The target was a metallopeptidase family protein from Verrucomicrobiota, possibly a single domain of it.

Target sequence: MRLPKYDWPKLERIAGTVVKACLDDLPDEIRDQAGKVTCLYRHYHPNAPHVDPEAMYMLGEYISYGEDSGSIDESGVIALYLGAIAWYCEDEDFVFEDEVQTTFLHELGHHFGWDEEEVEERGL

Starting nanobody binder, numbered sequentially along the chain: EVQLVESGGGQVETGGSLRLSCQASGSTFSSYLLAWFRQRPGKEREFVATIWGGGGGTTYGSSVKGRFTISRDNAKSTVYLQMNSLKPEDTAVYYCYALTFTSQSWGQGTQVTVSS

This is the structural model for those sequences.
């Protein structure tokens, strides 16, 4: 199975702009809490496609360095898998920027303690 | 977009208590980050309290910690702010806030007046 290729610098610039806009729109106190999370822009999940073919469909991931995902004092990392997002948008005829925003807010939700049932509703 | 409607504001004497409610429209309420903000006369809007989704934790502004309690009832799609030991400086318009998967929303506000 081969992963689709995209103009990665372009997708990374667009995604970075979208994420910044999301954070800038938050109230200061909420943005400060969200700003403790580092956002990484990757092409695909590292296990895709050879280790785990299903990983090519993973749009994003929240990685907590703490033991309690509901704690606002914990640091964390949001990974956005821009190739998976772009492919999903092509397949569903969605707008890339809108899906980046949706995926980012979804993963940010894990930082604020959203449960896995909401993740499954989005098909992630 | 989620619509938020606050209620429960009013006038109360110093030392009294009041409970604000905010009812949200839309699905997936249990996943929302919910918060209360307030705007005191002549001041900018300020943070009061947050309750995270999924049974997550709560955070309070330093001026209200120990006196105010935020809570949620997911079956009723409602967030509450229990305000105890009220002071004249708590006089403000209180705004409900929600952060969802796709957007953020504000309520129209409810007035709280604490008389001496």
């Amino acid at each position: 199975m081969r992963l689709p290729k995209y103009d990665w610098p372009k997708l990374e610039r667009i995604a970075g702009t979208v994420v910044k806009a999301c954070l800038d729109d938050l109230p200061d106190e909420i943005r400060d809490q969200a700003g403790k999370v580092t956002c990484l822009y990757r092409h695909y999940h590292p296990n895709a496609p050879h280790v785990d073919p299903e990983a090519m469909y993973m749009l994003g991931e929240y990685i907590s360095y703490g033991e309690d995902s509901g704690s606002i004092d914990e640091s964390g990392v949001i990974a956005l898998y821009l190739g998976a997002i772009a492919w999903y948008c092509e397949d569903e005829d969605f707008v890339f920027e809108d899906e980046v925003q949706t995926t980012f807010l979804h993963e940010l939700g894990h930082h604020f303690g959203w449960d896995e049932e909401e993740v499954e509703e989005r098909g992630l | 977009e989620v619509q938020l409607v606050e209620s429960g504001g009013g006038q109360v004497e110093t030392g009294g208590s009041l409970r604000l409610s905010c009812q949200a429209s839309g699905s997936t309420f249990s996943s929302y980050l919910l918060a209360w903000f307030r705007q005191r006369p002549g001041k900018e809007r300020e943070f009061v309290a947050t309750i995270w989704g999924g049974g997550g934790g709560t955070t309070y502004g330093s001026s209200v910690k120990g006196r105010f309690t935020i809570s949620r009832d997911n079956a009723k799609s409602t967030v509450y702010l229990q305000m105890n030991s009220l002071k004249p400086e708590d006089t403000a318009v209180y705004y409900c806030y929600a952060l969802t998967f796709t957007s953020q929303s504000w309520g129209q506000g409810t007035q709280v007046t604490v008389s001496s």

All structures and binding effects were computed, and none was tested experimentally.

## Candidate 1: L99R

The L99R variant's predicted binding paralleled that of the starting design. In the binder's CDR3, Leu99 had packed against target Leu26 and Phe112. Arg99 instead lay against target Glu54 and Tyr57 in a different pose, forming a salt bridge with Glu54. Exchanging hydrophobic contacts for a charge pair brought no net advantage, and the starting sequence remained the working design.

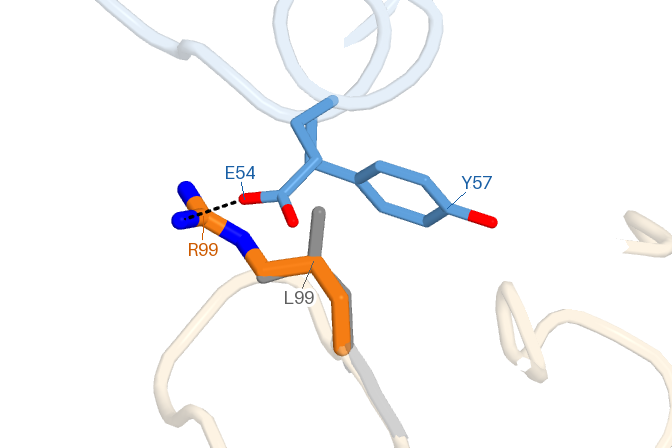
L99R near target Glu54 and Tyr57, with the earlier binder overlaid on the new pose, the old side chain gray, the new one orange and target residues blue. The close-ups each come from a single predicted structure, whose polar contacts are dashed; the description keeps to bonds found in a majority of the models.

## Candidate 2: Y97L

With Y97L, the binder was predicted to bind far more loosely. Tyr97 in CDR3 had rested on target Pro27 and Ile30, whereas the leucine variant could not be placed reliably. Leucine is also hydrophobic, so the loss suggested that this patch needed the reach or flat face of a large ring. Tyr97 was retained.

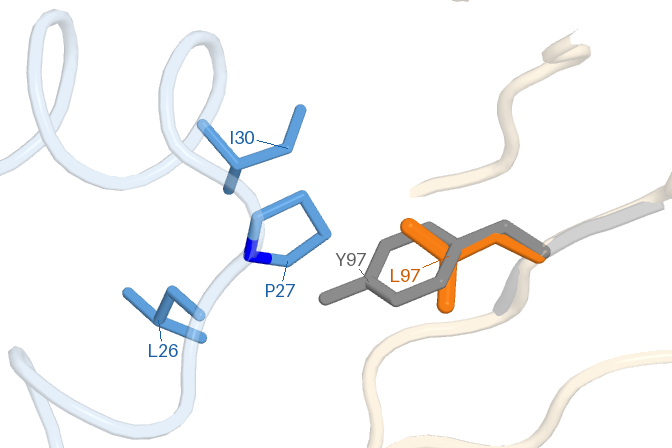
Y97L beside target Leu26, Pro27 and Ile30, with the variant overlaid on the earlier pose.

## Candidate 3: Y32D, L33I and Y97H

When Y32D, L33I and Y97H were present, the binder's modeled hold on the target loosened sharply. In CDR1, Tyr32 had grazed target Trp114 and Leu33 had packed on target Phe112, while Tyr97 covered target Pro27 and Ile30. No dependable binding arrangement emerged for the variant, which was discarded. Aspartate and the smaller, more polar histidine plausibly suited these nonpolar surfaces poorly, although no substitution could be singled out.

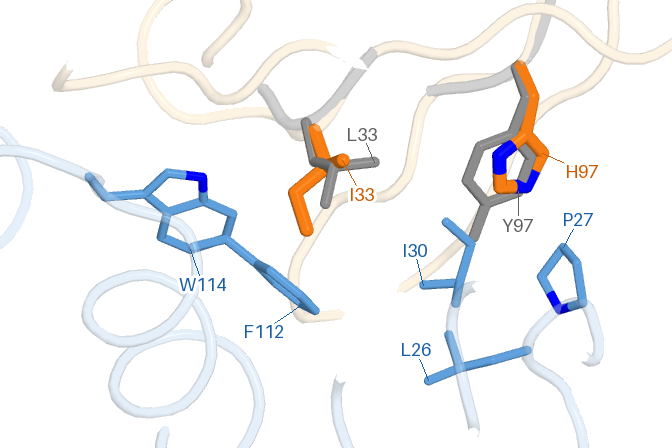
L33I and Y97H near target Pro27, Ile30 and Phe112, with the variant superimposed on the earlier pose.

## Candidate 4: T102S

Binding was modeled for T102S, which neither helped nor hurt. The binder's CDR3 Thr102 had only brushed target Gln101 and Leu105, and serine kept a light contact with Leu105. The methyl group of threonine therefore appeared to contribute little. The working design was unchanged.

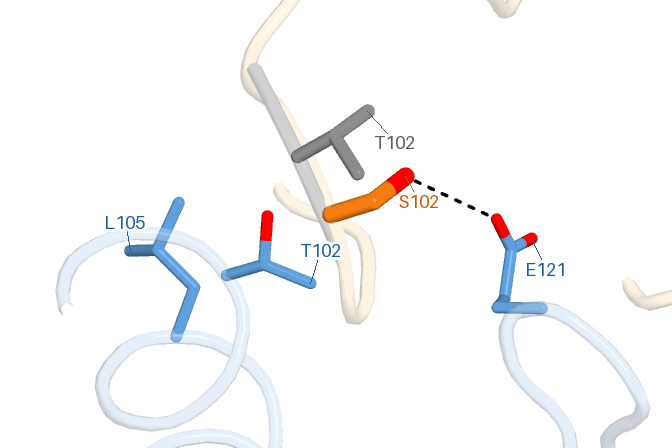
The binder's T102S substitution with target Thr102, Leu105 and Glu121.

## Candidate 5: L33N and W52V

The variant with L33N and W52V greatly underperformed the working design in predicted binding. Binder Leu33 and CDR2 Trp52 had both packed on target Phe112, and Trp52 had also hydrogen-bonded to target Gln33. The variant's position on the target was uncertain. A polar asparagine and a much smaller valine probably deprived Phe112 of hydrophobic cover, and neither was kept.

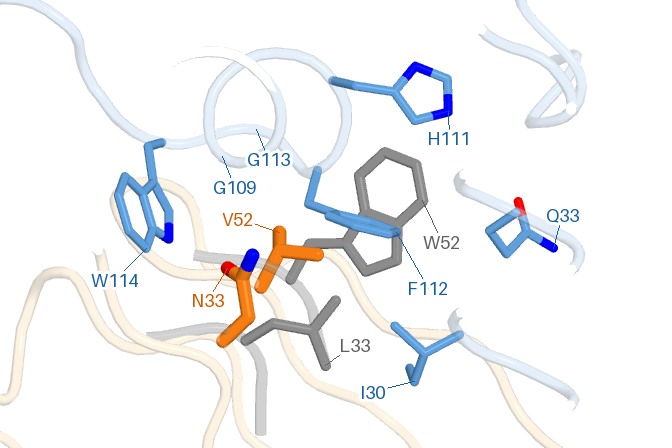
W52V and L33N with target Ile30, Gln33, Phe112 and Trp114.

## Candidate 6: Y32F

With Y32F, the binder was predicted to bind more tightly. Tyr32 in CDR1 had made marginal contact with target Trp114, and Phe32 had no consistent target partner in this model. Removing the hydroxyl made the ring more hydrophobic, but the contacts did not explain the gain. Y32F entered the working design.

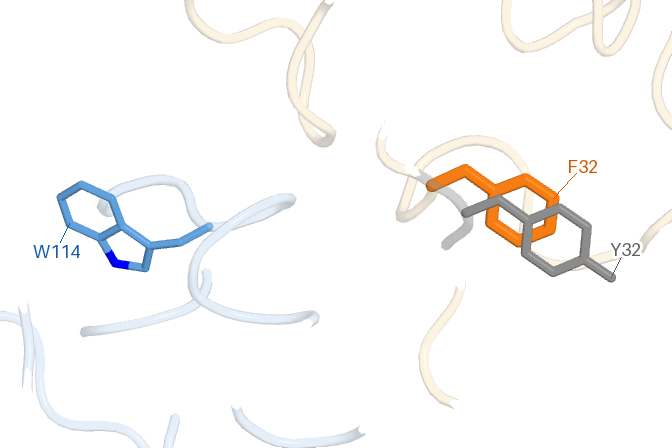
Y32F shown with target Trp114.

## Candidate 7: L99I

With L99I present, the binder's expected hold on the target stayed about the same. Isoleucine packed on target Phe112 as leucine had, suggesting that either branched hydrophobic side chain could serve. Nearby, binder Gln104 moved its hydrogen bond from the backbone of target Asp25 to that of Cys22 and packed against Asp25. The working design kept Leu99.

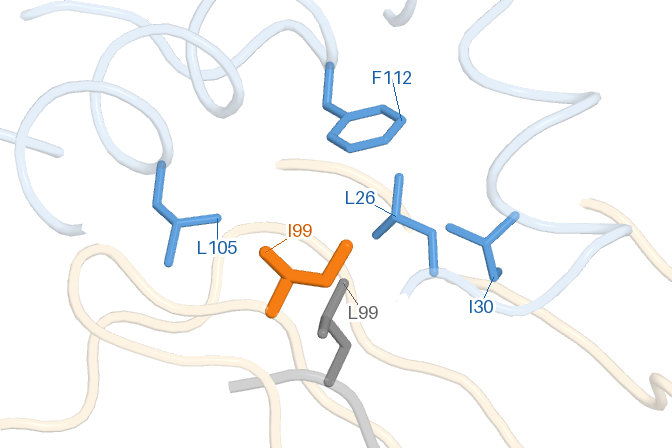
L99I among target Leu26, Ile30, Leu105 and Phe112.

## Candidate 8: G54D and Y97T

Binding was computed for G54D with Y97T, which together hurt it severely. Gly54 in CDR2 had lightly touched target Gly113, and Tyr97 had lain across target Pro27 and Ile30. The variant yielded no trustworthy complex and was dropped. As with Y97L, loss of the ring could have been sufficient, leaving the effect of Asp54 unknown.

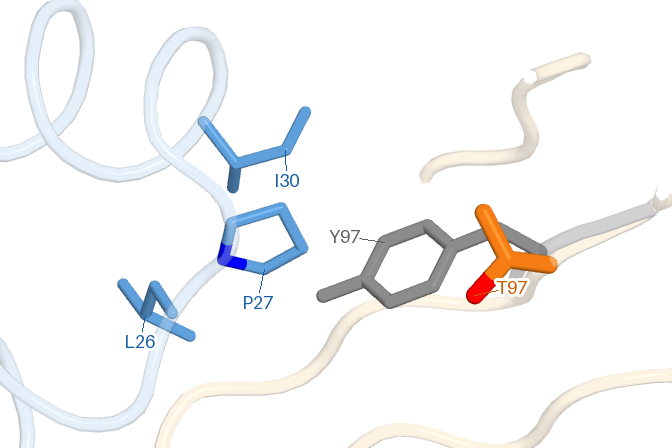
Y97T near target Leu26, Pro27 and Ile30, with the variant placed on the earlier pose.

## Candidate 9: Y97W

The Y97W variant matched the working design closely in predicted binding. Tryptophan packed on target Pro27 and Ile30, just as tyrosine had. Set against the leucine result, this suggested that a broad aromatic face mattered and the tyrosine hydroxyl was dispensable. The extra bulk offered no advantage, so Tyr97 stayed.

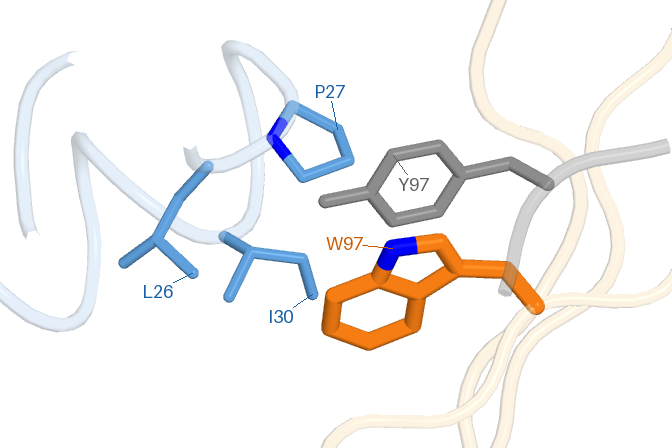
Y97W beside target Leu26, Pro27 and Ile30.

## Candidate 10: T102S

With T102S, now alongside Phe32, the binder was predicted to bind much like the working design. Binder Thr102 had skimmed target Leu105, whereas Ser102 formed a hydrogen bond through its backbone to target Gln101. Such a bond does not require a particular side chain, and it brought no evident benefit. Threonine was retained.

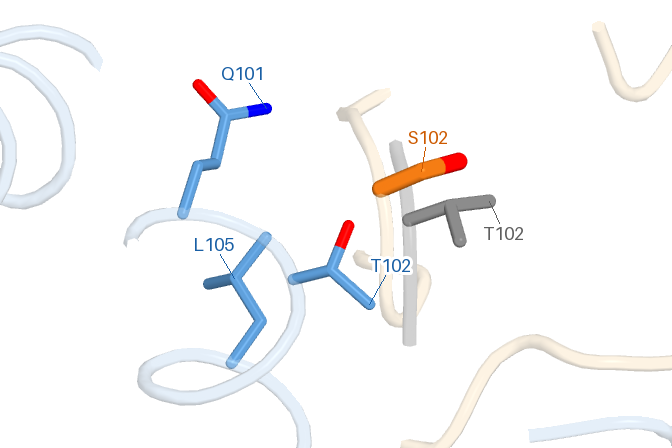
The binder's T102S substitution with target Gln101, Thr102 and Leu105.

## Candidate 11: G54N and Y97I

When G54N and Y97I were combined, the modeled hold on the target weakened greatly. The slight contact of binder Gly54 with target Gly113 and the packing of Tyr97 on target Pro27 and Ile30 gave way to an unresolved binding mode. Isoleucine, like leucine, probably could not replace the aromatic ring. The role of Asn54 was not isolated, and neither substitution was carried forward.

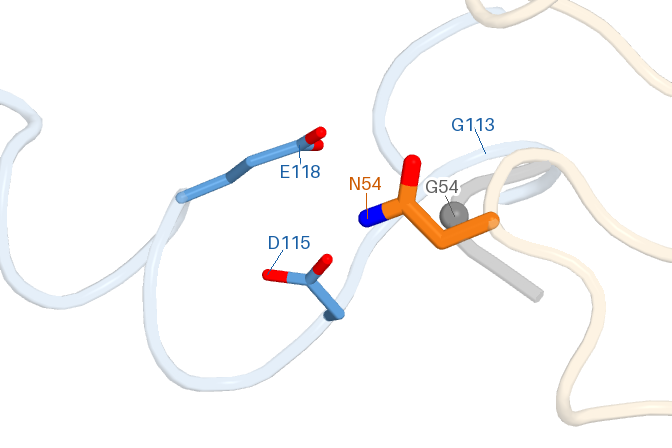
G54N near target Gly113, Asp115 and Glu118, with the variant overlaid on the earlier pose.

## Candidate 12: L33Q, G53R and F101E

Binding was estimated for L33Q, G53R and F101E, which jointly impaired it badly. Binder Leu33 had packed on target Ile30 and Phe112, CDR2 Gly53 had shared a backbone-to-backbone hydrogen bond with Phe112, and CDR3 Phe101 had rested on target His106. The variant had no well-defined placement and was set aside. Polar or charged groups at packing positions, or arginine's bulk at a close backbone approach, could each have contributed.

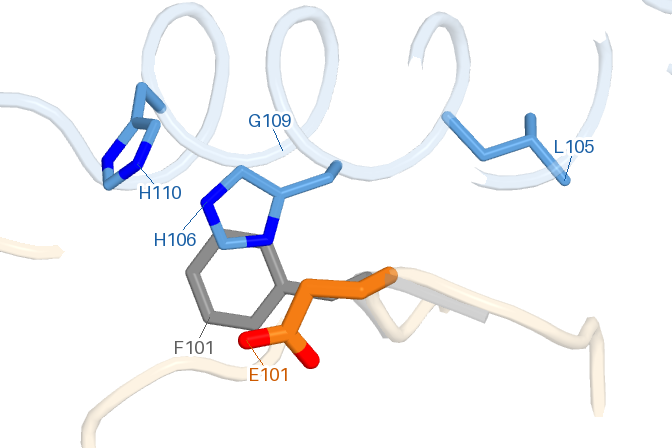
F101E near target Leu105, His106 and His110, with the variant superimposed on the earlier pose.

## Candidate 13: L33M, T50E and F101Y

The variant carrying L33M, T50E and F101Y fell far short of the working design in predicted binding. Binder Leu33 had contacted target Ile30 and Phe112, CDR2 Thr50 had grazed Ile30, and Phe101 had packed on target His106. No reliable complex was obtained. Methionine and tyrosine were fairly conservative replacements, so a charged glutamate beside Ile30 was a plausible but unproven cause. None of the three was kept.

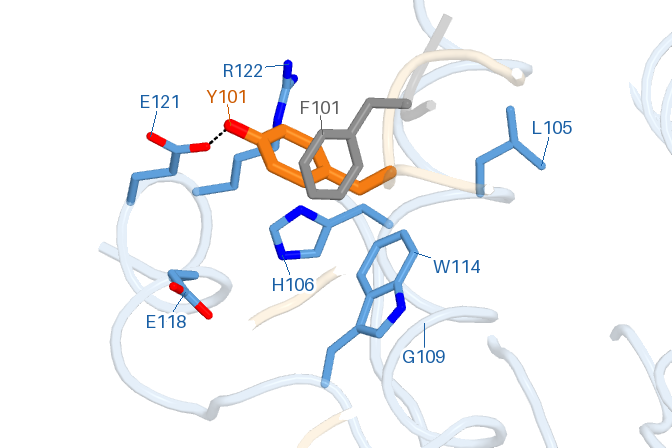
F101Y with target Leu105, His106, Trp114 and Glu118.

## Candidate 14: G53T and Y97I

With G53T and Y97I, the binder was expected to bind much more loosely. Gly53 had hydrogen-bonded to the backbone of target Phe112, and Tyr97 had covered target Pro27 and Ile30, but the variant's pose was indeterminate. Threonine may have crowded the backbone contact, though losing the ring at position 97 could have accounted for the result alone. The working design stood.

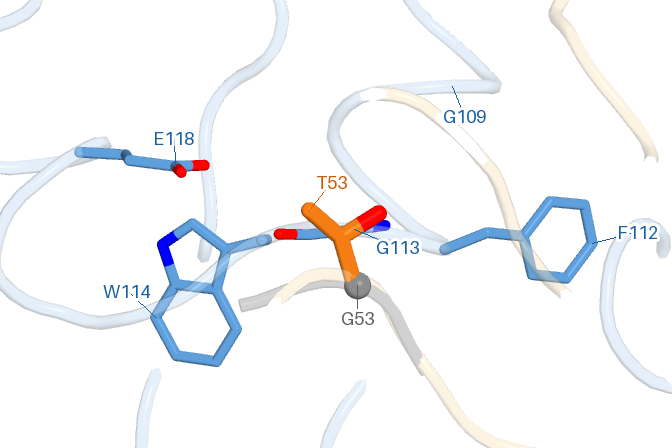
G53T near target Phe112, Gly113 and Trp114, with the variant placed on the earlier pose.

## Candidate 15: S31I, W52F and G53A

Once S31I, W52F and G53A were present, the binder's predicted hold on the target tightened greatly. In CDR1, Ser31 had lacked a consistent partner, whereas Ile31 lightly touched target Trp114 and Leu124. Phe52 kept the packing of Trp52 on target Phe112 but not on target Gln33. Ala53 lost the backbone hydrogen bond from Gly53 to Phe112 and made no persistent contact.

The pose also shifted, and binder Phe29 in CDR1 gained a backbone hydrogen bond to target Trp114 and packed on Trp114 and Glu116. The benefit may have come from this reseating of CDR1, but could not be assigned to one substitution. All three joined the working design.

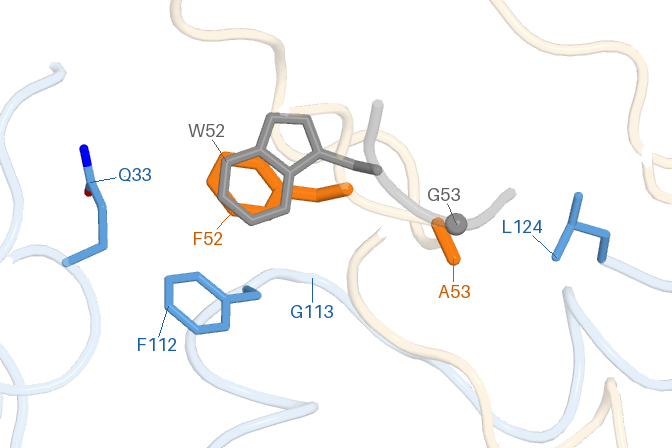
W52F and G53A with target Gln33, Phe112, Gly113 and Leu124.

## Candidate 16: G54S and S103G

Binding was modeled for G54S with S103G, which together helped. Binder Gly54 had brushed target Gly113, Trp114 and Glu118, while Ser54 brushed only Gly113. In CDR3, Ser103 had made no regular contact, and Gly103 just reached target Leu105. Elsewhere, CDR2 Thr59 gained a hydrogen bond to target Gln33, and binder Phe29 lost a contact with target Glu120.

The substituted residues made so little contact that an indirect effect on loop conformation seemed likely. Both were carried forward.

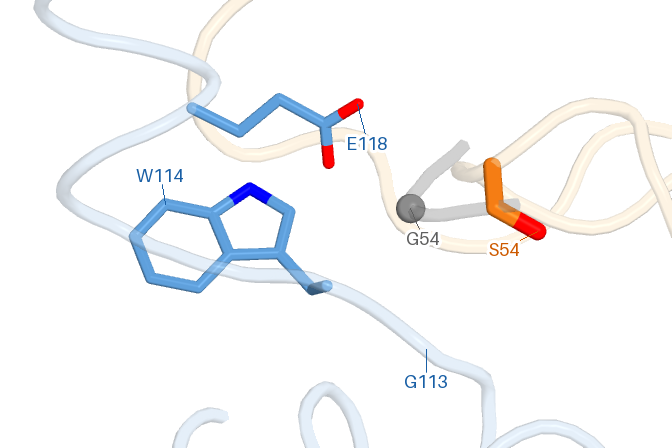
G54S beside target Gly113, Trp114 and Glu118.

## Candidate 17: F101R and Q104N

The variant with F101R and Q104N underperformed the working design in predicted binding. Binder Phe101 had packed on target His106 and Trp114, but Arg101 retained only Trp114. Asn104 preserved the hydrogen bond from Gln104 to the backbone of target Asp25.

Binder Leu99 gained packing on target Phe112, but binder Phe32 lost target Leu108, binder Asn74 lost target Arg122, and binder Thr102 lost its backbone hydrogen bond to target Gln101. Replacing the ring with a flexible, charged chain was the likelier cause, although it was not tested alone. Neither substitution was adopted.

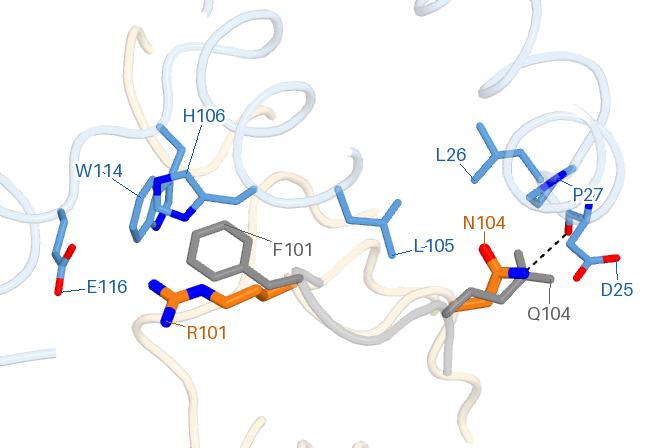
F101R and Q104N with target Asp25, His106 and Trp114.

## Final design and target preferences

Candidate 16 was the best design overall, carrying S31I, Y32F, W52F, G53A, G54S and S103G. Its interface was modeled with confidence, and its predicted binding far exceeded that of the starting nanobody.

Final sequence: EVQLVESGGGQVETGGSLRLSCQASGSTFSIFLLAWFRQRPGKEREFVATIFASGGGTTYGSSVKGRFTISRDNAKSTVYLQMNSLKPEDTAVYYCYALTFTGQSWGQGTQVTVSS

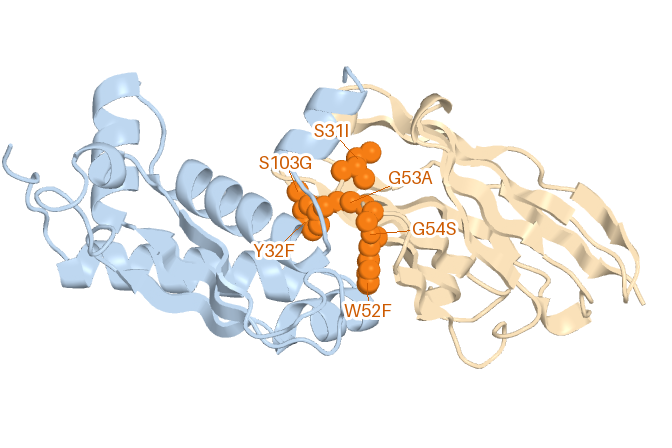
The whole final complex, with the target pale blue, the binder pale orange and side chains differing from the start as orange spheres.

The predictions favored hydrophobic cover over two target regions. Around target Leu26, Pro27 and Ile30, binder position 97 needed a large aromatic, tyrosine or tryptophan. It was supported by framework Phe37 and Trp106 and by Leu99, for which isoleucine also served.

Around target Phe112 and Trp114, the favored binder residues were Phe32, Leu33, Phe52, Ala53 and Phe101. In the final model, Phe32 packed on target Leu105, Leu108, Gly109, Phe112 and Trp114. Leu33 and Phe52 met Phe112, Ala53 met Trp114, and Phe101 spanned target His106 and Trp114.

Hydrogen bonds complemented this packing, linking the binder's Phe29 backbone to target Trp114, Thr59 to target Gln33, the Thr102 backbone to target Gln101, and Gln104 to the target's Asp25 backbone. The predictions favored small residues at binder positions 53, 54 and 103 in combination, and accepted threonine or serine at 102.

They most clearly disfavored losing the large ring at binder position 97. Replacing Leu33 or Phe101, shrinking position 52 to valine, and placing charge at 32, 50, 53 or 54 also accompanied weaker predicted binding, although these changes were assessed only together with others.